# Interface mutations in a minibinder against a DUF1905 protein

The starting design was a helical minibinder of 80 residues, modelled against a bacterial DUF1905 domain-containing protein.

Target sequence: MTQQFSSTIYKLGINPCVEVPLRVSRALGKRGYIPVAGELNGKPFLANLVPIGEGRHRLFINGEMRERARVDVGSRITVVLRVDSRPRRVLMPKELARALRSNRDVKAAWGLLTPSRQKEILRYLNFAKRPETLQRNIKKVIALLQKKLPPEEQLGGIRVRER

Starting binder: MITKEEAKSYMPEPAREYLESVQAQVYDSPSEKNNALGRGLMTVIFGAEDDPELRALISDEDFENLKALLEEWLFSPDDE

Co-folded model of the target and the binder:
């Protein structure tokens, strides 16, 4: 069920967002987080609506959404959205993939992370709005991985951990 | 496991407000809540490394404690 509303982006602390009108929250018919797909001023986005109590939701307008639609805090926007029931796939940035292929210690440390932690890192990296920010964040992730190098006996065993 | 209260004790008000906005959400499981905390830690720490004004609000000791908490979260097992 596709819904539409207009609102003005404001900051909650440092986070640009809009409130979702109650009529829209009711029409979507879900409590808790609502994964949505839609368009912000005609530009596609994926997001999760965040519950804020009393059946209401907030939509955070992340850096990618702002860059694509060329909006910022104070902009009036039109949002079209619907519930997105599809499983969310989290893409690995090519720069991180390259670092994992080229540095076996980093690759080994990445492989020690649970799938849940890998997913959360990838989600965080995918929110960077500028290439320079993404590149800096990838370097920070790599530095964290290098600090926790795996014991060599875990890699010398007969079994290889599956993703 | 790191806690919201422990992480918040090391943060200046602007960073704490961000973490609270992430943590004010309703989660279906403790695992989802812990994952949201980890994302919040990455945002605050990496943001401070790129933002001298935010970084100046955090003592060197507190910043090292935040980084240690992120590392602990990163390499801890999933919640069952």
């Amino acid at each position: 069920m596709t819904q539409q509303f207009s609102s003005t982006i404001y900051k909650l602390g440092i986070n640009p967002c809009v409130e979702v009108p109650l009529r829209v929250s009711r029409a979507l018919g879900k409590r808790g987080y609502i994964p949505v797909a839609g368009e912000l001023n005609g530009k596609p986005f994926l997001a999760n609506l965040v519950p804020i109590g009393e059946g209401r939701h907030r939509l955070f307008i992340n850096g990618e959404m702002r860059e694509r639609a060329r909006v910022d805090v104070g902009s009036r926007i039109t949002v079209v959205l619907r519930v997105d029931s599809r499983p969310r796939r989290v893409l690995m940035p090519k720069e991180l993939a390259r670092a994992l292929r080229s540095n076996r210690d980093v690759k080994a440390a990445w492989g020690l992370l649970t799938p849940s932690r890998q997913k959360e890192i990838l989600r965080y990296l995918n929110f960077a709005k500028r290439p320079e920010t993404l590149q800096r964040n990838i370097k920070k992730v790599i530095a964290l991985l290098q600090k926790k190098l795996p014991p060599e006996e875990q890699l010398g065993g007969i079994r290889v951990r599956e993703r | 496991m790191i806690t919201k209260e422990e992480a918040k004790s090391y943060m200046p008000e602007p960073a704490r407000e961000y973490l609270e906005s992430v943590q004010a959400q309703v989660y279906d499981s403790p695992s989802e809540k812990n994952n949201a905390l980890g994302r919040g830690l990455m945002t605050v720490i990496f943001g401070a490394e790129d933002d001298p004004e935010l970084r100046a609000l955090i003592s060197d000791e507190d910043f090292e404690n935040l980084k240690a908490l992120l590392e602990e979260w990163l390499f801890s097992p999933d919640d069952e």

All structures and effects on binding described here came from computational prediction, not laboratory measurement.

Binder helices 4 and 6 laid Met42, Phe46, Leu70 and Leu74 against a largely hydrophobic target surface that included Ile121, Tyr124 and Leu144. Around it, binder acids paired with target Arg117, Arg136, Lys140 and Lys147, while helix 2 reached target Asn15 and Tyr33. Each candidate was a mutant of the best binder so far, termed the reference, and was compared with it.

## Helix 4 and neighbouring positions

Candidate 1 carried Y18L and T43V, at residues that only grazed target Ile14 and Tyr124, respectively. Predicted affinity stood about level with that of the reference, and neither mutation was kept. Val43 settled against Tyr124 while Leu18 made no lasting contact, so the added packing apparently brought little net benefit.

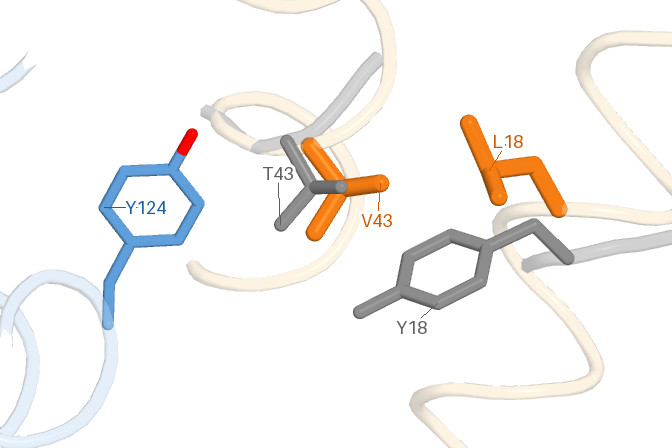
Y18L and T43V with target Tyr124, showing old side chains in gray, new ones in orange and target residues in blue. Only one of the repeated predictions is pictured each time, with dashes for its possible hydrogen bonds; the text follows the consensus of the predictions, so the two can differ.

Candidate 2 combined A24Y, M42W, W73P and L74M. Ala24 had no stable partner, but Met42 touched target Ile121 and Tyr124, Trp73 touched Arg117 and Glu120, and Leu74 touched Leu113, Ile121 and Leu144. The mutant was expected to bind far less avidly than the reference and was discarded. No reliable complex emerged; crowding by tryptophan or distortion of helix 6 by proline may have been responsible.

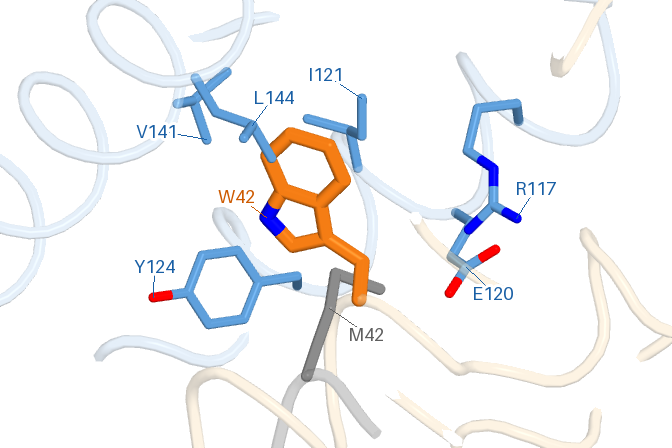
M42W among target residues including Ile121, Tyr124 and Leu144.

Candidate 3 introduced F46S and E49Q. Phe46 had nestled among target Tyr124, Asn137, Lys140, Val141 and Leu144, and Glu49 had formed a salt bridge with Lys140. The pair was a large predicted loss for binding and was dropped. The binder could not be placed with certainty, plausibly because serine left the ring's hydrophobic site empty just as a neighbouring charge pair disappeared.

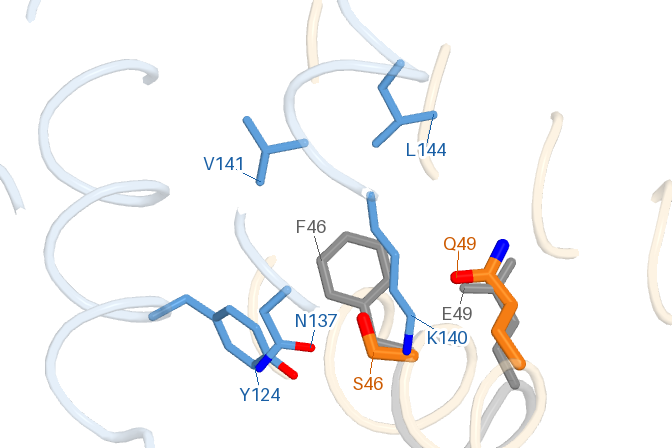
F46S and E49Q with target Tyr124, Asn137, Lys140, Val141 and Leu144.

Candidate 4 comprised E17P, N35F, E49D and F75Y. Glu17 lacked a steady contact, Asn35 hydrogen-bonded to target Ser116 and Arg117, Glu49 paired with Lys140, and Phe75 rested on Leu113 and Lys148. The mutations left the modelled hold about as it was and were not retained. Tyr75 kept the old ring's partners, Phe35 lay against Ser116 and Glu120, and Asp49 scarcely reached Lys140. New packing may have offset the lost polar contacts.

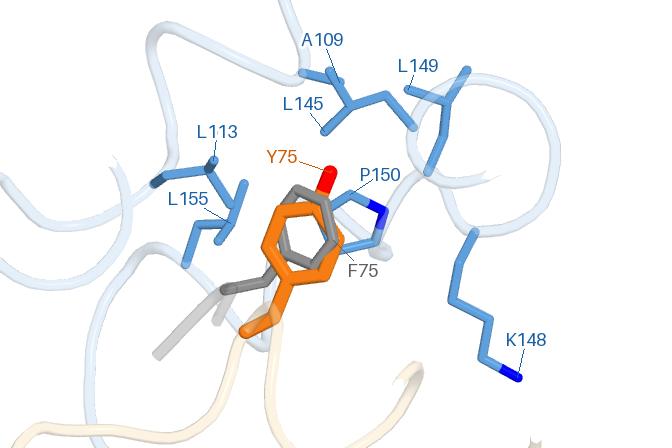
F75Y near target Leu113, Leu145 and Lys148.

Candidate 5 paired N35V with M42Y, replacing the asparagine bonded to target Ser116 and Arg117 and the methionine lying against Ile121 and Tyr124. Computed affinity stood far below that of the reference, which remained in place. No dependable binding mode was found. Since position 35 had tolerated phenylalanine, and both aromatic replacements of Met42 accompanied large losses, crowding at position 42 seemed the likelier cause.

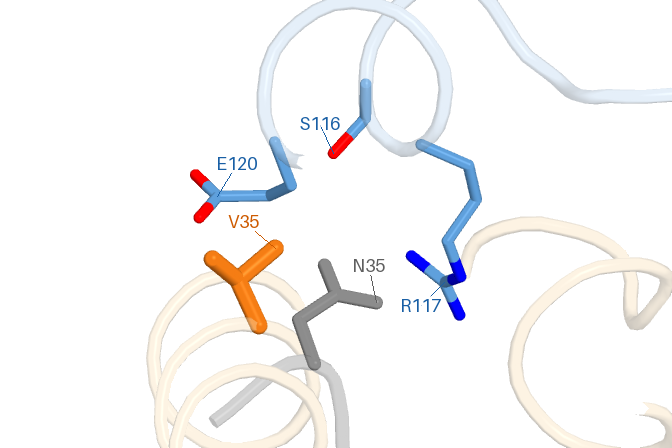
N35V beside target Ser116, Arg117 and Glu120.

Candidate 6 joined M1W, at a terminus with no steady target contact, to F46Q, at the ring between target Tyr124 and Lys140. This mutant was predicted to bind much less avidly and was set aside. Its position on the target was uncertain. Like serine, polar glutamine was probably a poor substitute for a flat hydrophobic ring.

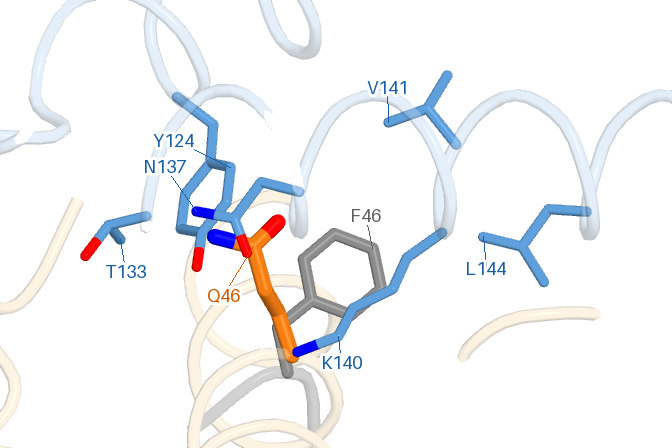
F46Q with target residues including Tyr124, Lys140 and Val141.

## Contacts around target Glu120 and Leu144

Candidate 7 carried R39F and W73Y. Arg39 had formed a salt bridge with target Glu120 but lay near the like-charged Arg123, while Trp73 leaned on Arg117 and Glu120. The pair was a predicted gain for binding and became the reference.

The binder shifted, bringing Phe39 against target Arg123, Tyr124 and Phe127. Glu120 now accepted hydrogen bonds from binder Tyr73 and from the backbone of binder residues 37 to 39. Relief of repulsion, aromatic packing and a carboxylate seated at the start of helix 4 could all have helped, but the two mutations were not separated.

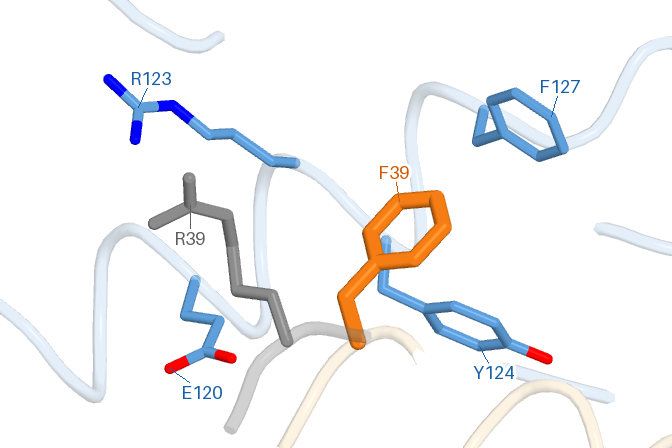
R39F with target Glu120, Arg123, Tyr124 and Phe127.

Candidate 8 added Y27H, E32Q, D50N and Y73E to this reference. Tyr27 and Glu32 only brushed the target, whereas Asp50 paired with target Arg136 and Lys140, and Tyr73 engaged Arg117 and Glu120. The set left the predicted hold far looser and was rejected. There was no trustworthy complex to inspect, but removing salt bridges and placing an acid beside Glu120 were both plausible costs.

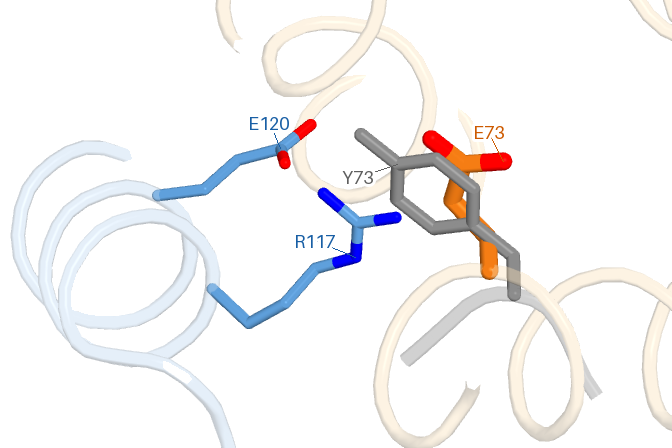
Y73E beside target Arg117 and Glu120.

Candidate 9 contained L37E and L74S. The Leu37 backbone had bonded to target Glu120, and Leu74 had contacted Ile121 and Leu144. Predicted affinity fell far below that of the unchanged reference, and the binding geometry was unresolved. Serine probably gave up hydrophobic packing, and Glu37 may have repelled Glu120.

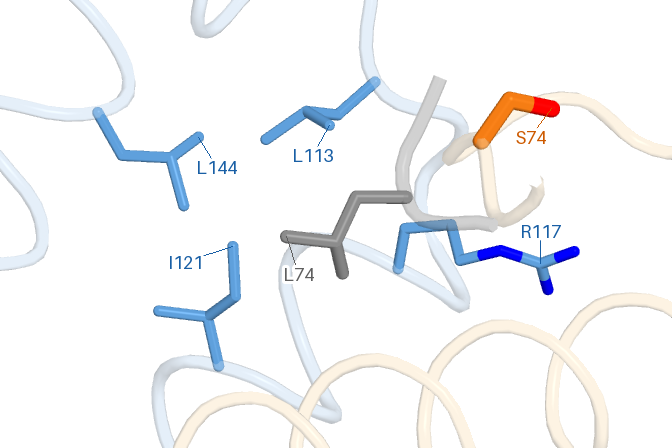
L74S with target Leu113, Arg117, Ile121 and Leu144.

Candidate 10 combined E49R and F75M. Glu49 had paired with target Lys140, and Phe75 had lain among Leu112, Leu113, Leu144 and Lys148. The mutant was expected to bind far less avidly and was not kept. It found no well-defined placement. Charge reversal next to Lys140 was a likely liability, perhaps compounded by loss of the ring.

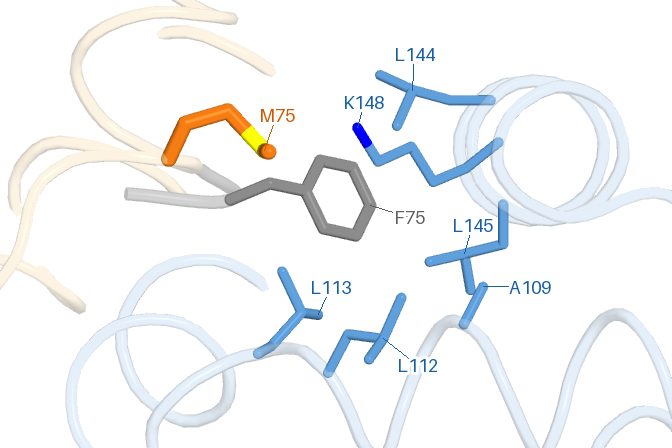
F75M near target Leu112, Leu113, Leu144 and Lys148.

Candidate 11 comprised E17T, N35T, L37A and F75R. Glu17 and Asn35 made only glancing contacts, Leu37 bonded through its backbone to target Glu120, and Phe75 occupied the target's leucine patch. The set was a computed loss for binding and was dropped. In a shifted complex, Ala37 hardly met Glu120, while Arg75 bonded to the backbone of target Leu144 and Lys147 and touched Leu149. These new contacts apparently did not repay those surrendered.

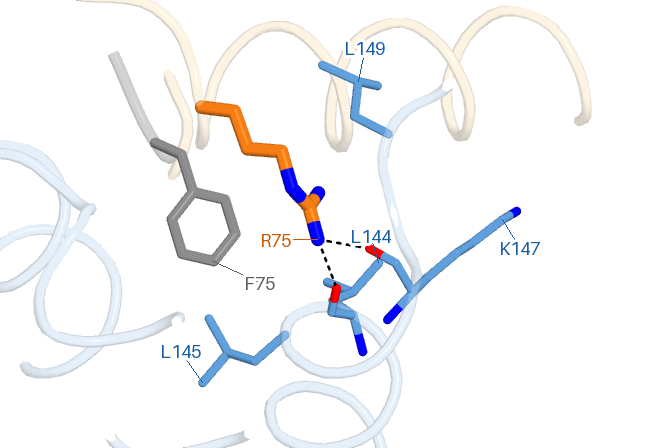
F75R with target Leu144, Leu145, Lys147 and Leu149.

Candidate 12 introduced F39Y and the reversion Y73W. Phe39 had faced target Arg123, Tyr124 and Phe127, and Tyr73 had hydrogen-bonded to Glu120. The mutations left the modelled hold looser, so the reference stayed. Both new rings still met the target as the binder moved, but neither position retained its hydrogen bond to Glu120, suggesting that those bonds mattered beyond aromatic bulk.

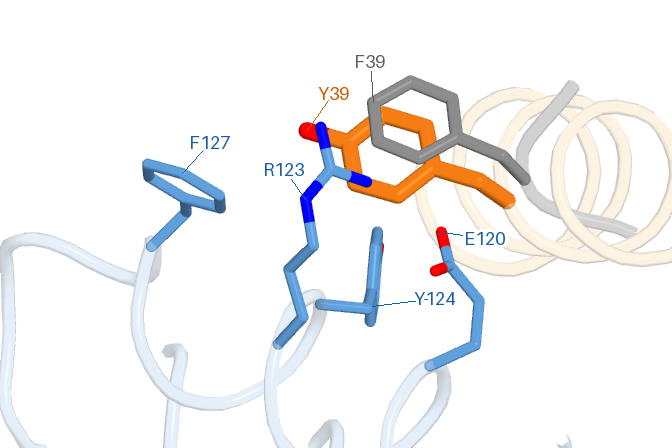
F39Y with target Glu120, Arg123, Tyr124 and Phe127.

## The surface around target Tyr124 and Lys140

Candidate 13 carried K33A, A36N, T43V and E49M. Lys33 had no steady partner, Ala36 and Thr43 skimmed target Glu120 and Tyr124, respectively, and Glu49 paired with Lys140. Predicted affinity stood above that of the reference, and all four mutations were carried forward.

The binder shifted again. Met49 lay along target Lys140, Leu149 and Leu155, Val43 met Tyr124, Asn36 met Glu120, and binder Glu32 gained a salt bridge to Arg123. Broader nonpolar contact may have outweighed the lost charge pair. No mutation could be credited alone, and T43V had earlier belonged to a neutral combination.

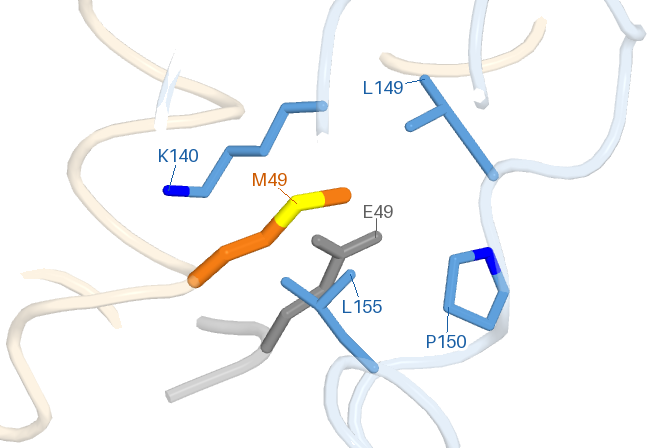
E49M with target Lys140, Leu149, Pro150 and Leu155.

Candidate 14 combined E17F, Q25Y, F39W and F46D. Glu17 had touched target Leu12 and Asn15, and Gln25 target Asn62 and Phe127. Phe39 had rested on Arg123 and Tyr124, and Phe46 on Tyr124, Lys140 and Leu149. The mutant was predicted to bind far less avidly than the new reference and was discarded.

Phe17 and Trp39 kept the earlier partners, and Tyr25 reached further across the target. Asp46 formed a salt bridge with target Lys140, but binder Asp50 lost its own. The cost of putting a charge in a hydrophobic site may have exceeded the value of the added contacts.

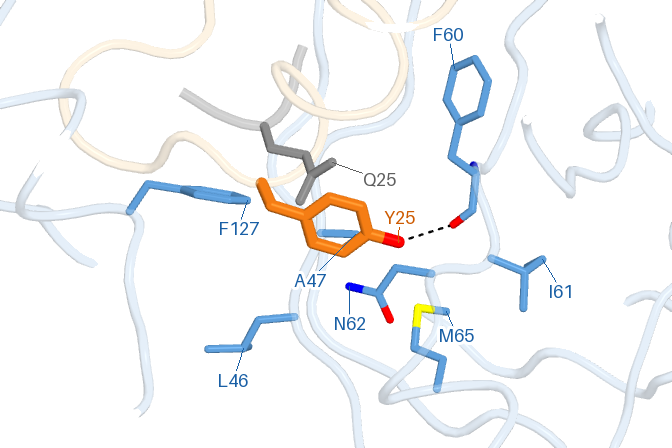
Q25Y among target residues including Phe60, Asn62, Met65 and Phe127.

Candidate 15 paired F46M with R55H, replacing the ring against target Tyr124, Lys140 and Leu149 and an arginine salt-bridged to Glu152. This was a large predicted loss for binding, and neither change was kept. Met46 retained Tyr124 and Lys140 but not Leu149, and His55 hydrogen-bonded to Glu152. Poorer shape matching and weaker charge attraction were both possible causes.

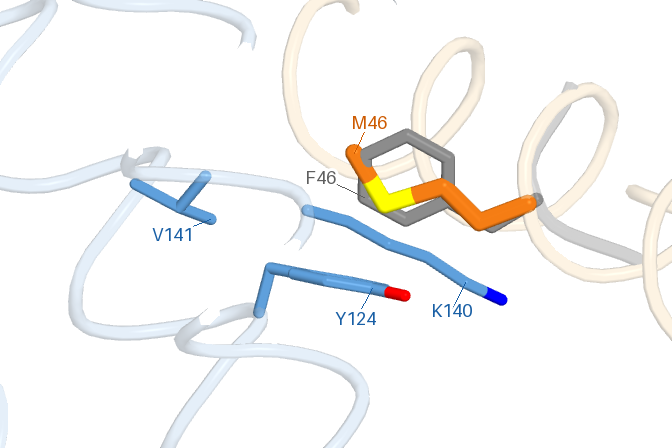
F46M beside target Tyr124, Lys140 and Val141.

Candidate 16 contained F46Y, at the same ring, and D78L, at an aspartate that hydrogen-bonded to target Thr114 and Ser116 and paired with Arg117. The mutations left the computed hold far looser and were rejected. Leu78 made no stable contact, while Tyr46 kept Tyr124 and Lys140 but lost Leu149. Release of the binder's tail offered one explanation, although the added hydroxyl may also have been costly.

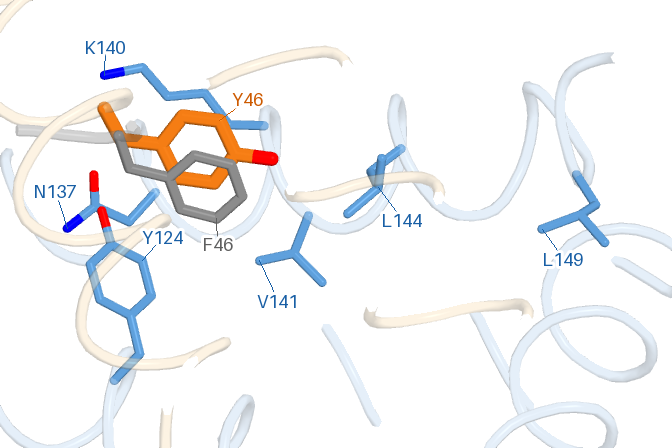
F46Y with target residues including Tyr124, Lys140 and Leu149.

Candidate 17 comprised F39L, E53R, E64D and D78N. Phe39 had contacted target Arg123 and Tyr124, Glu53 and Asp78 had paired with target Lys11 and Arg117, respectively, and Glu64 had grazed Pro151. Predicted affinity stood far below that of the reference, which was retained. Leu39 still reached Tyr124, but Arg53 and Asn78 disengaged, and Asp64 lay near the like-charged target Glu152. Poorer charge complementarity probably contributed.

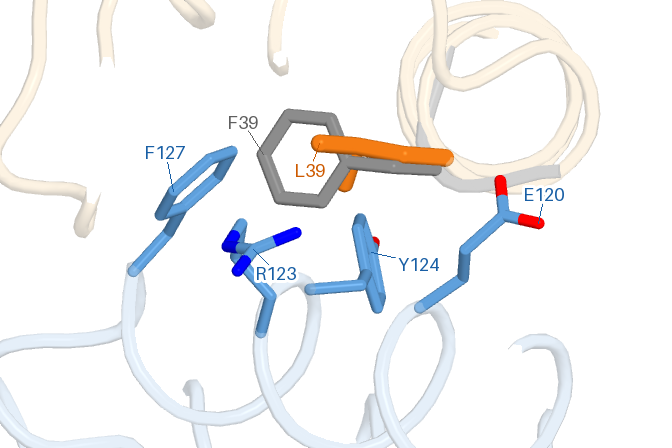
F39L with target Glu120, Arg123, Tyr124 and Phe127.

## The whole interface

Candidate 13 was the best design overall, differing from the start by K33A, A36N, R39F, T43V, E49M and W73Y. Its interface was modelled with confidence, and its predicted binding was far better than that of the starting design.

Final binder: MITKEEAKSYMPEPAREYLESVQAQVYDSPSEANNNLGFGLMVVIFGAMDDPELRALISDEDFENLKALLEEYLFSPDDE

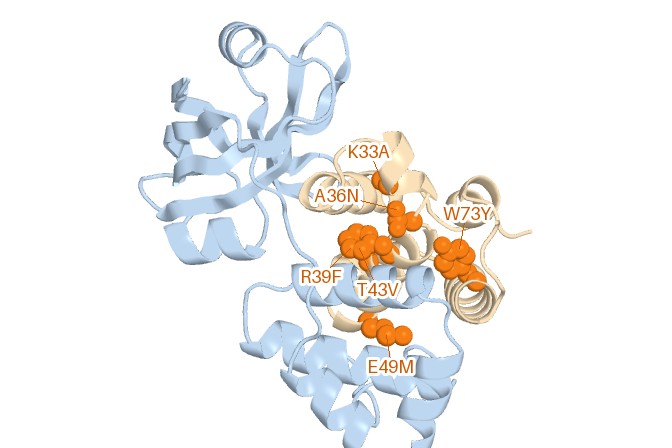
The final complex, with the target in pale blue, the binder in pale orange and side chains that differ from the start as orange spheres.

The predictions favored a hydrophobic core built from binder Met42, Phe46 and Leu74, although mutations always came in groups and single-position preferences remained inferences. Every replacement of Phe46, even by methionine or tyrosine, accompanied a large predicted loss. Around that core, the favored binder had Phe39 against target Arg123 and Tyr124, Tyr73 and the start of helix 4 hydrogen-bonded to Glu120, nonpolar side chains at 43 and 49, and an aromatic ring at 75. Acids at binder positions 50, 53 and 78 complemented the target's basic rim.

The predictions argued against bulky aromatics at 42, polar residues at 46 or 74, proline or an acid at 73, arginine at 49 or 75, and removal of those rim acids.